Substitutions in a nanobody modelled against a bacterial GNAT family N-acetyltransferase

An isoleucine on a strand, one residue from the C-terminus, marks the site on this bacterial GNAT family N-acetyltransferase. Around it lie alanines, a proline-containing loop and a helix bearing charged side chains.

Target sequence: MTATPRPVPLPPALPVQTHSVRPARRRDAAAIAELSRPFVHMGELRERPVSLYAAHAADFLVAQAPGCPVDGAVGLRVHPAGPGERSGPVGVLYNFCVAGHRQGCGVGTGLLRAALATARARSLDALFTATTGGGDLFLRYGFAPTDTRPAPPSWVESLDPRRNARILAKIL

Starting nanobody: QVQLVESGGGLVRTGGSLRLSCAASGSISGPTLTKWYRQAPGLQREWIATILNDRYTDYASSVEGRFTGSRENEETVYLYLNNLEPEDTAVYYCEVAVFSILKKYWGQGTQVTVSS

The predicted pose of the binder on its target:
Amino acid sequence: MTATPRPVPLPPALPVQTHSVRPARRRDAAAIAELSRPFVHMGELRERPVSLYAAHAADFLVAQAPGCPVDGAVGLRVHPAGPGERSGPVGVLYNFCVAGHRQGCGVGTGLLRAALATARARSLDALFTATTGGGDLFLRYGFAPTDTRPAPPSWVESLDPRRNARILAKIL
Amino acid sequence: QVQLVESGGGLVRTGGSLRLSCAASGSISGPTLTKWYRQAPGLQREWIATILNDRYTDYASSVEGRFTGSRENEETVYLYLNNLEPEDTAVYYCEVAVFSILKKYWGQGTQVTVSS
């Protein structure tokens, strides 16, 4: 499940605040949960306890400018190739959100670029995500609508059918 | 096994038009995404178009307004090249992503040559 930030053009090469995307640490769990709370209330993200963010902190990338709070987050869950599977390992992007006052500033673009770089460094064959919105940022980065058949079965089983989310995939 | 064949290239004068075809042979089940690239001699391969369907197409700024993609079916996509200029001279390639098997395929390319 992903709350998709509005797409933005790349910022100009000017002396503006640089969005610093980094791997999350366990101690970032509370910050990620706090960032996510408005999107959970709006039904765009699944509710998760802080302990779950802490347990899965290694999945996350966070956007944090120096001296600032965490302004964006995205989880990347790796699903290894199963025995007898025709495809290699794939990733699922989840909990993609950007603080409302930071939307339109390139934070979402920076997070997605970092997630793609991470996926390629891990030799993943594809990325999947589920979105209830238009997903325009994902489409700009080569994701396309697809059905559930190529996606990891355990992830598909975890989706809430009442949310009517659309599955997007990118083949890497 | 999927094989892709680009066709429709050739020699054309400045201002002319061509229709390129990207056709897959073999069994394809489910959605595909087609991208077009071109490569002029001595240059890096350049993305020029992405075609999912009539509502989801995207073009590089260098060709927008002159090139139009359309999908006939999951196996066949066309790229219409209009108002061609000598700078459009290149080998044109298609890449097809087949989501049911999570594979991408490339064709051998088709030459487009635009004379002054």

Every structure and every effect on binding described here is computed, and none is measured.

Initially, binder F99 in CDR3 rests against target A144, T146, A169 and I171, while binder L52 and Y56 in CDR2 meet the target's loop and helix, respectively. Each step alters the template, meaning the best design so far. Substitutions always refer to the binder.

Step 1. S29D with Y56F is predicted to strengthen binding. In CDR1, S29 only grazes target R149, whereas the negatively charged aspartate forms a salt bridge with it. Binder F56 lies against target L139 as the tyrosine did, so that contact needs no hydroxyl. The new charge pair may explain the gain, but the two effects are not separated. Both substitutions enter the template.

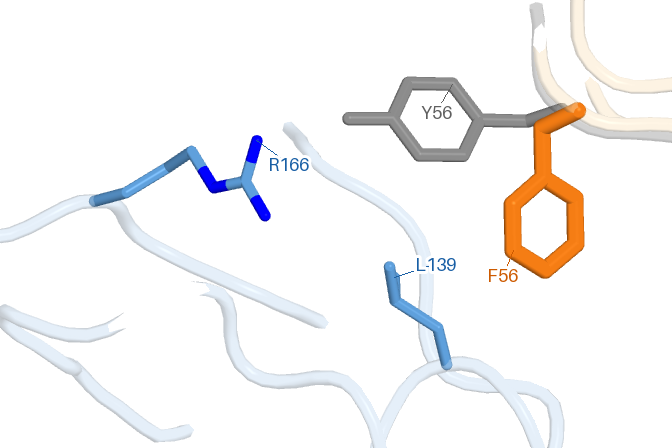
Y56F beside target L139 and R166, with the old side chain gray, the new one orange and target residues blue. Only one of the repeated predictions is pictured each time, with dashes for its possible hydrogen bonds; a bond that most other predictions lack is treated as absent in the text.

Step 2. D54E with D58E leaves predicted binding about the same. Both substitutions lengthen an acidic CDR2 side chain without changing its charge, and neither position has a lasting target contact before or after. The template is unchanged.

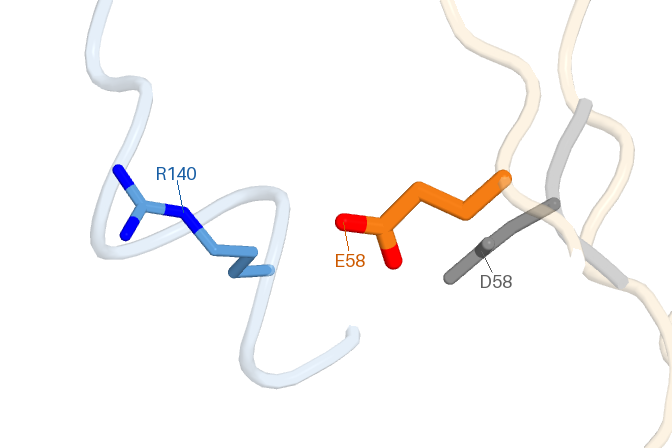
D58E with target R140.

Step 3. D58E with I101T gives a much better predicted binder. Neither position contacts the target steadily, but the nanobody settles differently. Binder R55 gains a salt bridge with target D136, binder L52 reaches target G142, and binder F56 moves from target L139 to Y141. In CDR3, L102 leaves target F128 and binder K104 leaves target I171. Since D58E was part of the neutral pair in step 2, the smaller, polar threonine in CDR3 is the likelier cause. Both substitutions are kept.

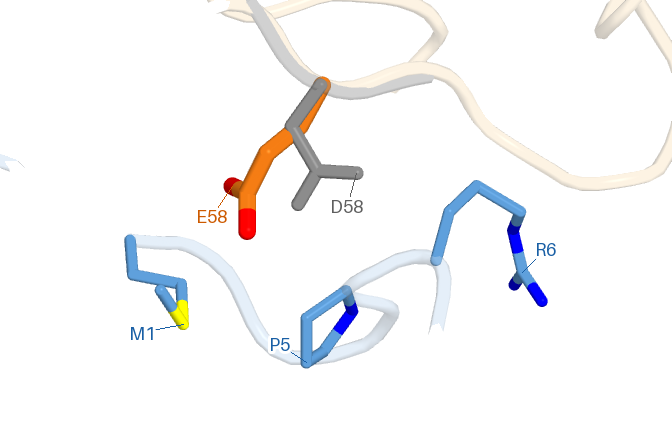
D58E with target M1, P5 and R6, the old binder superimposed on the new pose.

Step 4. L52P with F99Y is predicted to weaken binding greatly. In the template, L52 covers target G142 and A144, and binder F99 covers target A144, A169 and I171. The variant cannot be placed reliably. Proline may distort CDR2, or the added hydroxyl may suit the nonpolar patch poorly. Neither is kept.

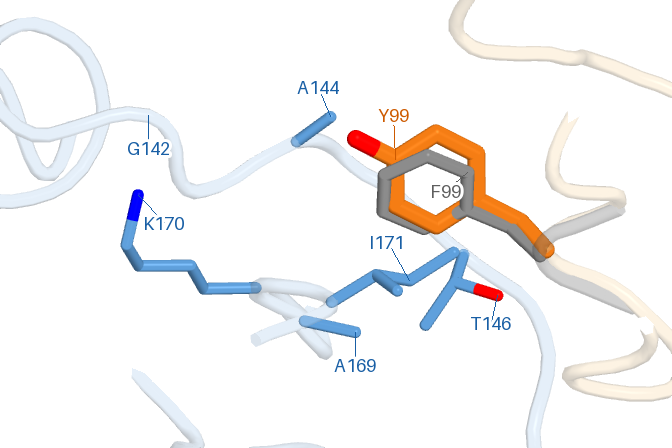
F99Y among target G142, A144, T146, A169, K170 and I171.

Step 5. With F56R and T101P, the modelled interaction gets much weaker. Arginine puts a flexible, charged chain in place of the ring lying against target Y141 and G142, while proline constrains the CDR3 backbone. Either could be responsible, since no dependable binding arrangement emerges. The template stands.

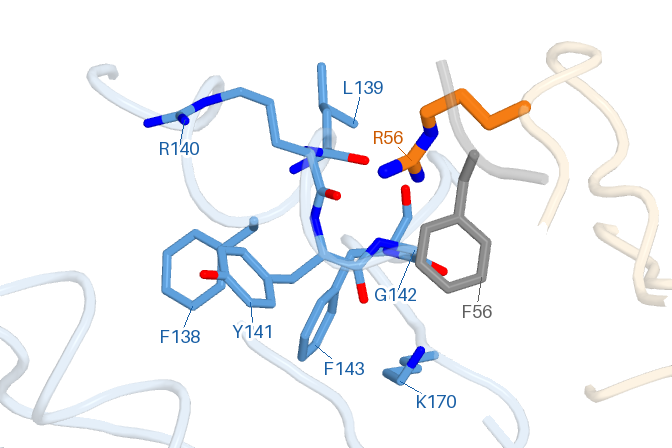
F56R superimposed on the earlier pose, with target F138, L139, R140, Y141, G142, F143 and K170.

Step 6. K35G with F99I makes a far poorer predicted binder, and the pair is dropped. Binder K35 only brushes target L172, but glycine could loosen the nanobody's own structure. Isoleucine remains hydrophobic yet lacks the broad ring that spans target A144, A169 and I171. The variant's placement is too uncertain to assign new contacts.

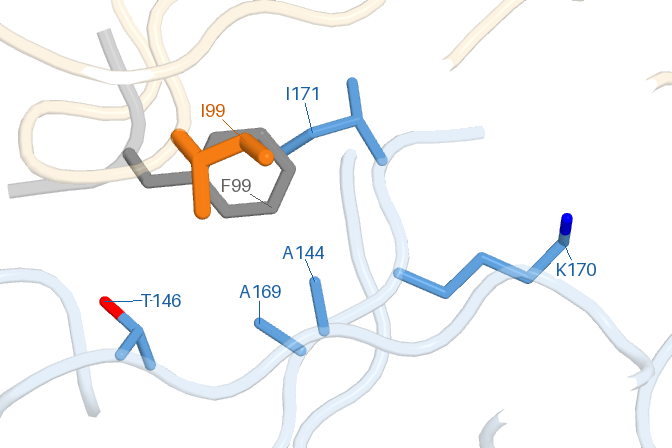
F99I with target A144, T146, A169, K170 and I171.

Step 7. V98L with T101I is predicted to weaken binding sharply. Binder residue 98 skims target I171 in either form, and binder residue 101 still has no stable contact. The nanobody nevertheless slips partway back toward its earlier arrangement: L52 trades target G142 for P145, and binder K104 returns to target I171. Binder R55 loses target D136, and binder F56 loses target Y141. This reversal suggests that T101 indirectly favors the template's orientation. Neither substitution is adopted.

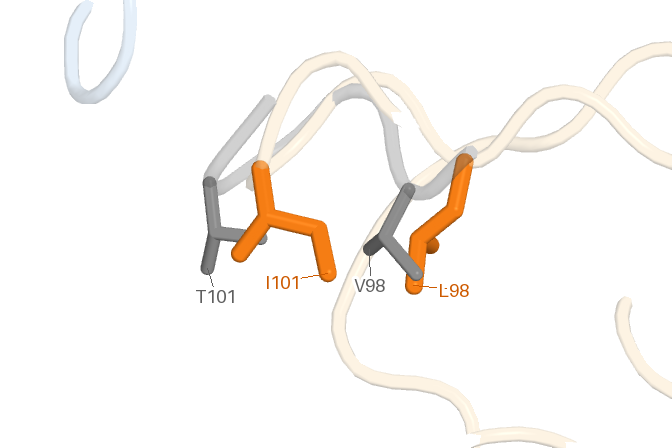
V98L and T101I, with no target residue near enough to draw.

Step 8. L33W with Y59Q makes the modelled interaction much weaker, leaving no well-defined complex. Binder L33 in CDR1 sits against target I171, where tryptophan may be too bulky. Binder Y59 has no persistent target contact, although its ring could support the nanobody's fold. The template is retained.

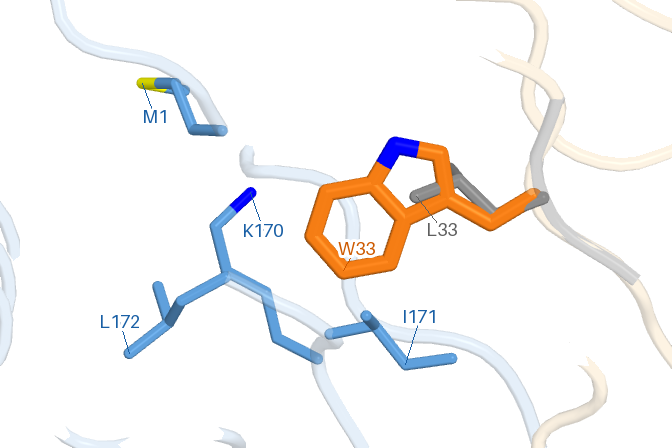
L33W superimposed on the earlier pose, with target M1, K170, I171 and L172.

Step 9. Y59D with F99V yields a much poorer predicted binder and is set aside. Valine is probably too small to replace the phenyl ring over target A144, A169 and I171, and aspartate adds a charge at a position outside the contact surface. Without a trustworthy pose, the cause remains open.

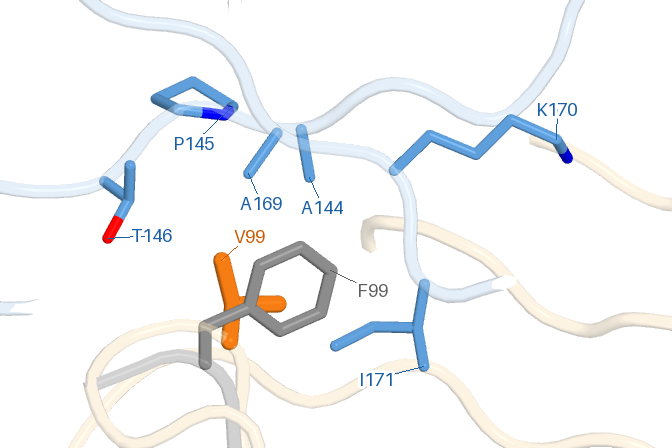
F99V with target A144, P145, T146, A169, K170 and I171.

Step 10. L52F with T101Y is predicted to weaken binding greatly, and neither is carried forward. Leucine fits against target G142 and A144, where a larger, rigid ring might crowd the backbone. Tyrosine also replaces the threonine associated with the template's orientation. How this variant would sit on the target is unresolved.

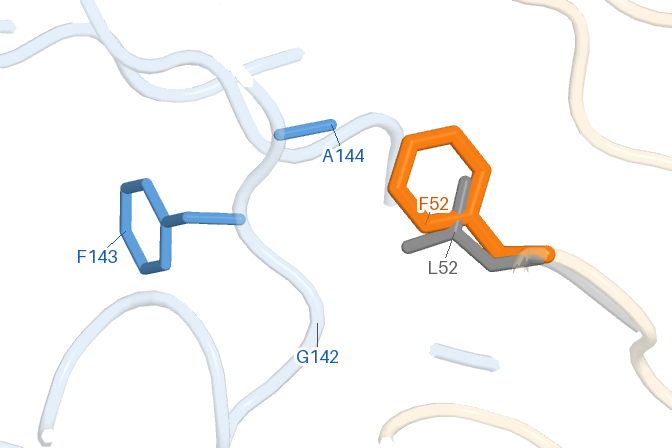
L52F superimposed on the earlier pose, with target G142, F143 and A144.

Step 11. With D29S and T57K, the modelled interaction is essentially unchanged. The salt bridge to target R149 fades to a glancing contact, and binder K57 finds no steady partner. Elsewhere, binder K35 gains a hydrogen bond to the backbone of target L172, and binder L52 loses target A144. Either the bridge contributes little or the other changes offset its loss. The template keeps D29 and T57.

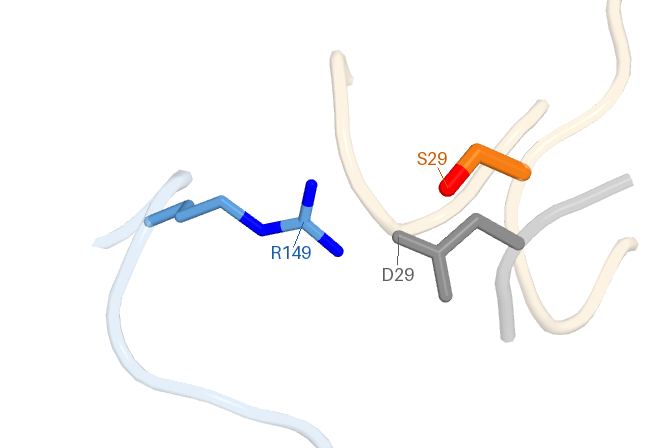
D29S beside target R149.

Step 12. P31Y with Y59L gives a poorer predicted binder. Tyrosine in CDR1 lies against target P145, which the proline hardly reached, while binder residue 59 remains without a stable contact. The added packing does not explain the decline; losing the proline's rigidity or the ring at binder position 59 might. The pair is discarded.

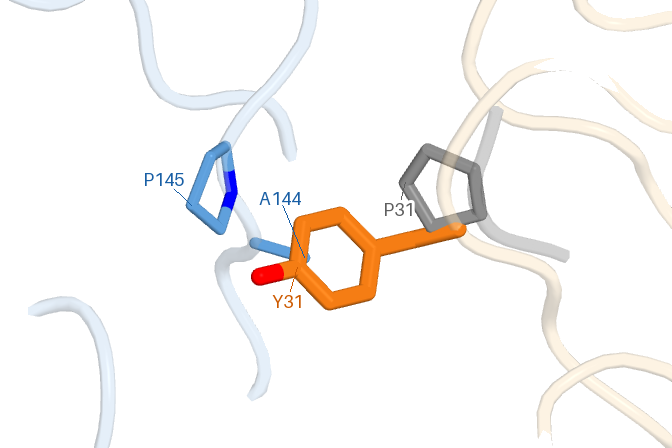
P31Y beside target A144 and P145.

Step 13. R55E with T101I is predicted to weaken binding severely. Binder R55 pairs with target D136 despite the nearby positive charge of target R140, whereas glutamate engages neither. The nanobody moves, drawing its L52 off target G142 and its F56 off target Y141 and G142. Binder L102 and K104 regain target F128 and I171, respectively. The resemblance to step 7 implicates I101, though repulsion from target D136 could contribute. The template stays.

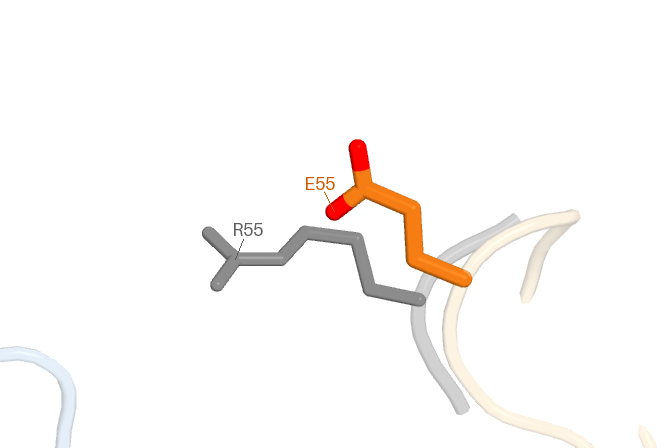
R55E, with the old binder superimposed on the new pose and no target residue near enough to draw.

Step 14. With S100M and L102V, the modelled interaction gets far weaker, and no credible pose remains. In CDR3, S100 lightly touches target T146, D147, R149 and P150, where methionine may lack room. Binder L102 reaches target R86, A126, P150 and I171, a span the shorter valine may not cover. Neither is retained.

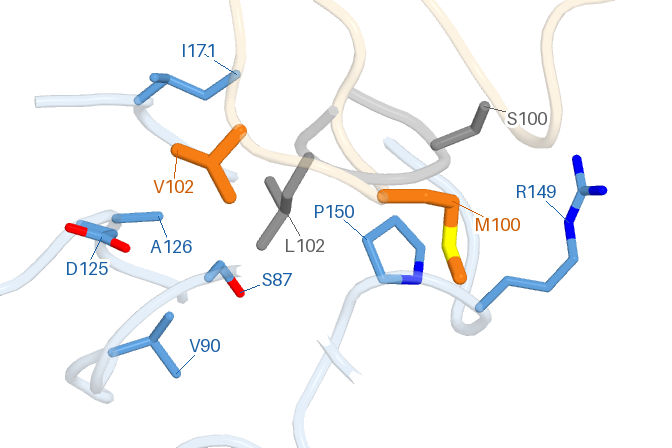
L102V and S100M with target S87, V90, D125, A126, R149, P150 and I171.

Step 15. T57K with V98L gives a better predicted binder. Binder residue 57 still lacks a steady contact, and leucine, like valine, only grazes target I171, so the contacts do not explain the gain. The result does suggest that T101I was the main liability in step 7. Both substitutions join the template.

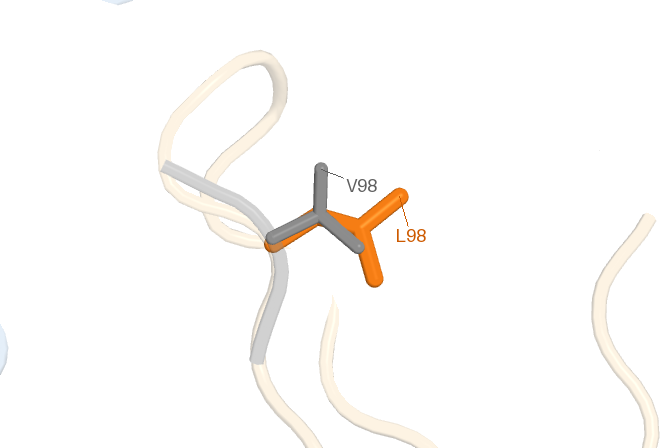
V98L, with no target residue near enough to draw.

Step 16. L33I with F56Y is predicted to weaken binding greatly. Isoleucine still meets target I171, and tyrosine keeps target Y141 and G142 while adding a hydrogen bond to target K170. Binder K104 also gains a hydrogen bond to the backbone of target L172. These contacts do not account for the loss, which might reflect isoleucine's different branching or the cost of burying a hydroxyl. The template is unchanged.

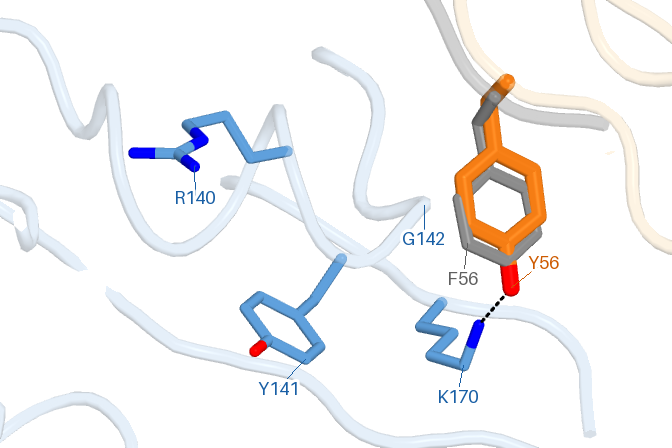
F56Y with target R140, Y141, G142 and K170.

Step 17. With R55T and F99Y, the modelled interaction gets weaker. The short, neutral threonine loses the salt bridge to target D136. Tyrosine preserves the ring's contacts with target A144, A169 and I171, and binder L102 gains target F128. The missing bridge is a plausible cause, though the hydroxyl may also carry a cost. That tyrosine fits here points toward L52P as the greater disruption in step 4. Neither substitution is kept.

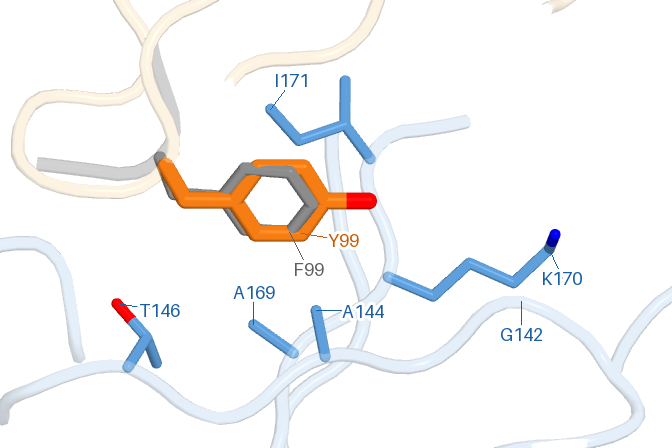
F99Y with target G142, A144, T146, A169, K170 and I171.

Step 18. L33F with L52I makes a far poorer predicted binder, with no reliable placement. The template's L33 meets target I171, and its L52 meets target G142. Both replacements are hydrophobic, which suggests that shape matters at one or both positions. The template is retained.

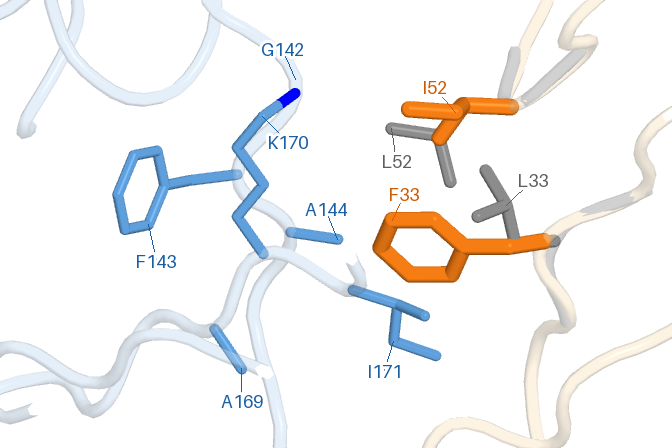
L33F and L52I superimposed on the earlier pose, with target G142, F143, A144, A169, K170 and I171.

The best design is the template from step 15, carrying S29D, Y56F, T57K, D58E, V98L and I101T. It is a much better predicted binder than the starting nanobody, and its interface is modelled with confidence.

Final nanobody: QVQLVESGGGLVRTGGSLRLSCAASGSIDGPTLTKWYRQAPGLQREWIATILNDRFKEYASSVEGRFTGSRENEETVYLYLNNLEPEDTAVYYCEVALFSTLKKYWGQGTQVTVSS

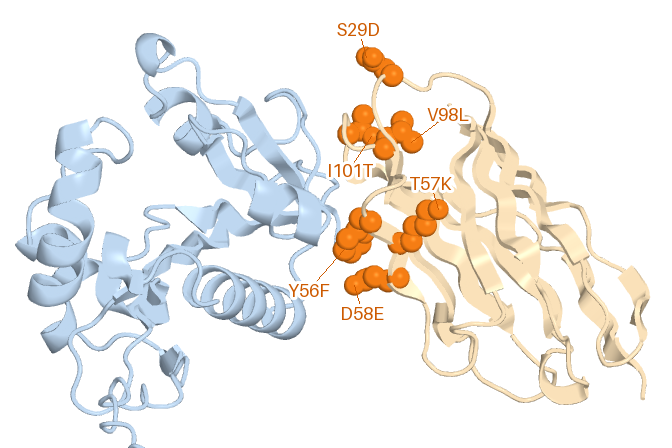
The final complex, with the target pale blue, the binder pale orange and side chains that differ from the start as orange spheres.

The predictions favor a binder that covers target I171 and its nonpolar neighbors with hydrophobic side chains of suitable shape. An aromatic ring at binder position 99 spans target A144, A169 and I171. Binder L33, A97 and L102 also converge on that isoleucine, with L102 extending to target A126 and P150. In CDR2, leucine at 52 and phenylalanine at 56 cover target G142, and the ring also meets target Y141. Arginine at binder position 55 complements target D136, and aspartate at binder position 29 complements target R149, although the evidence for needing the latter is weaker. Threonine at binder position 101 appears to support this arrangement without a steady contact of its own.

The predictions disfavor isoleucine, proline or tyrosine at binder position 101, aliphatic replacements for F99, loss of R55 or F56, and changes in size or branching at the contacting leucines. Each of these was tested alongside another substitution, so individual blame remains an inference. Extra packing or hydrogen bonds alone do not ensure stronger predicted binding to this target.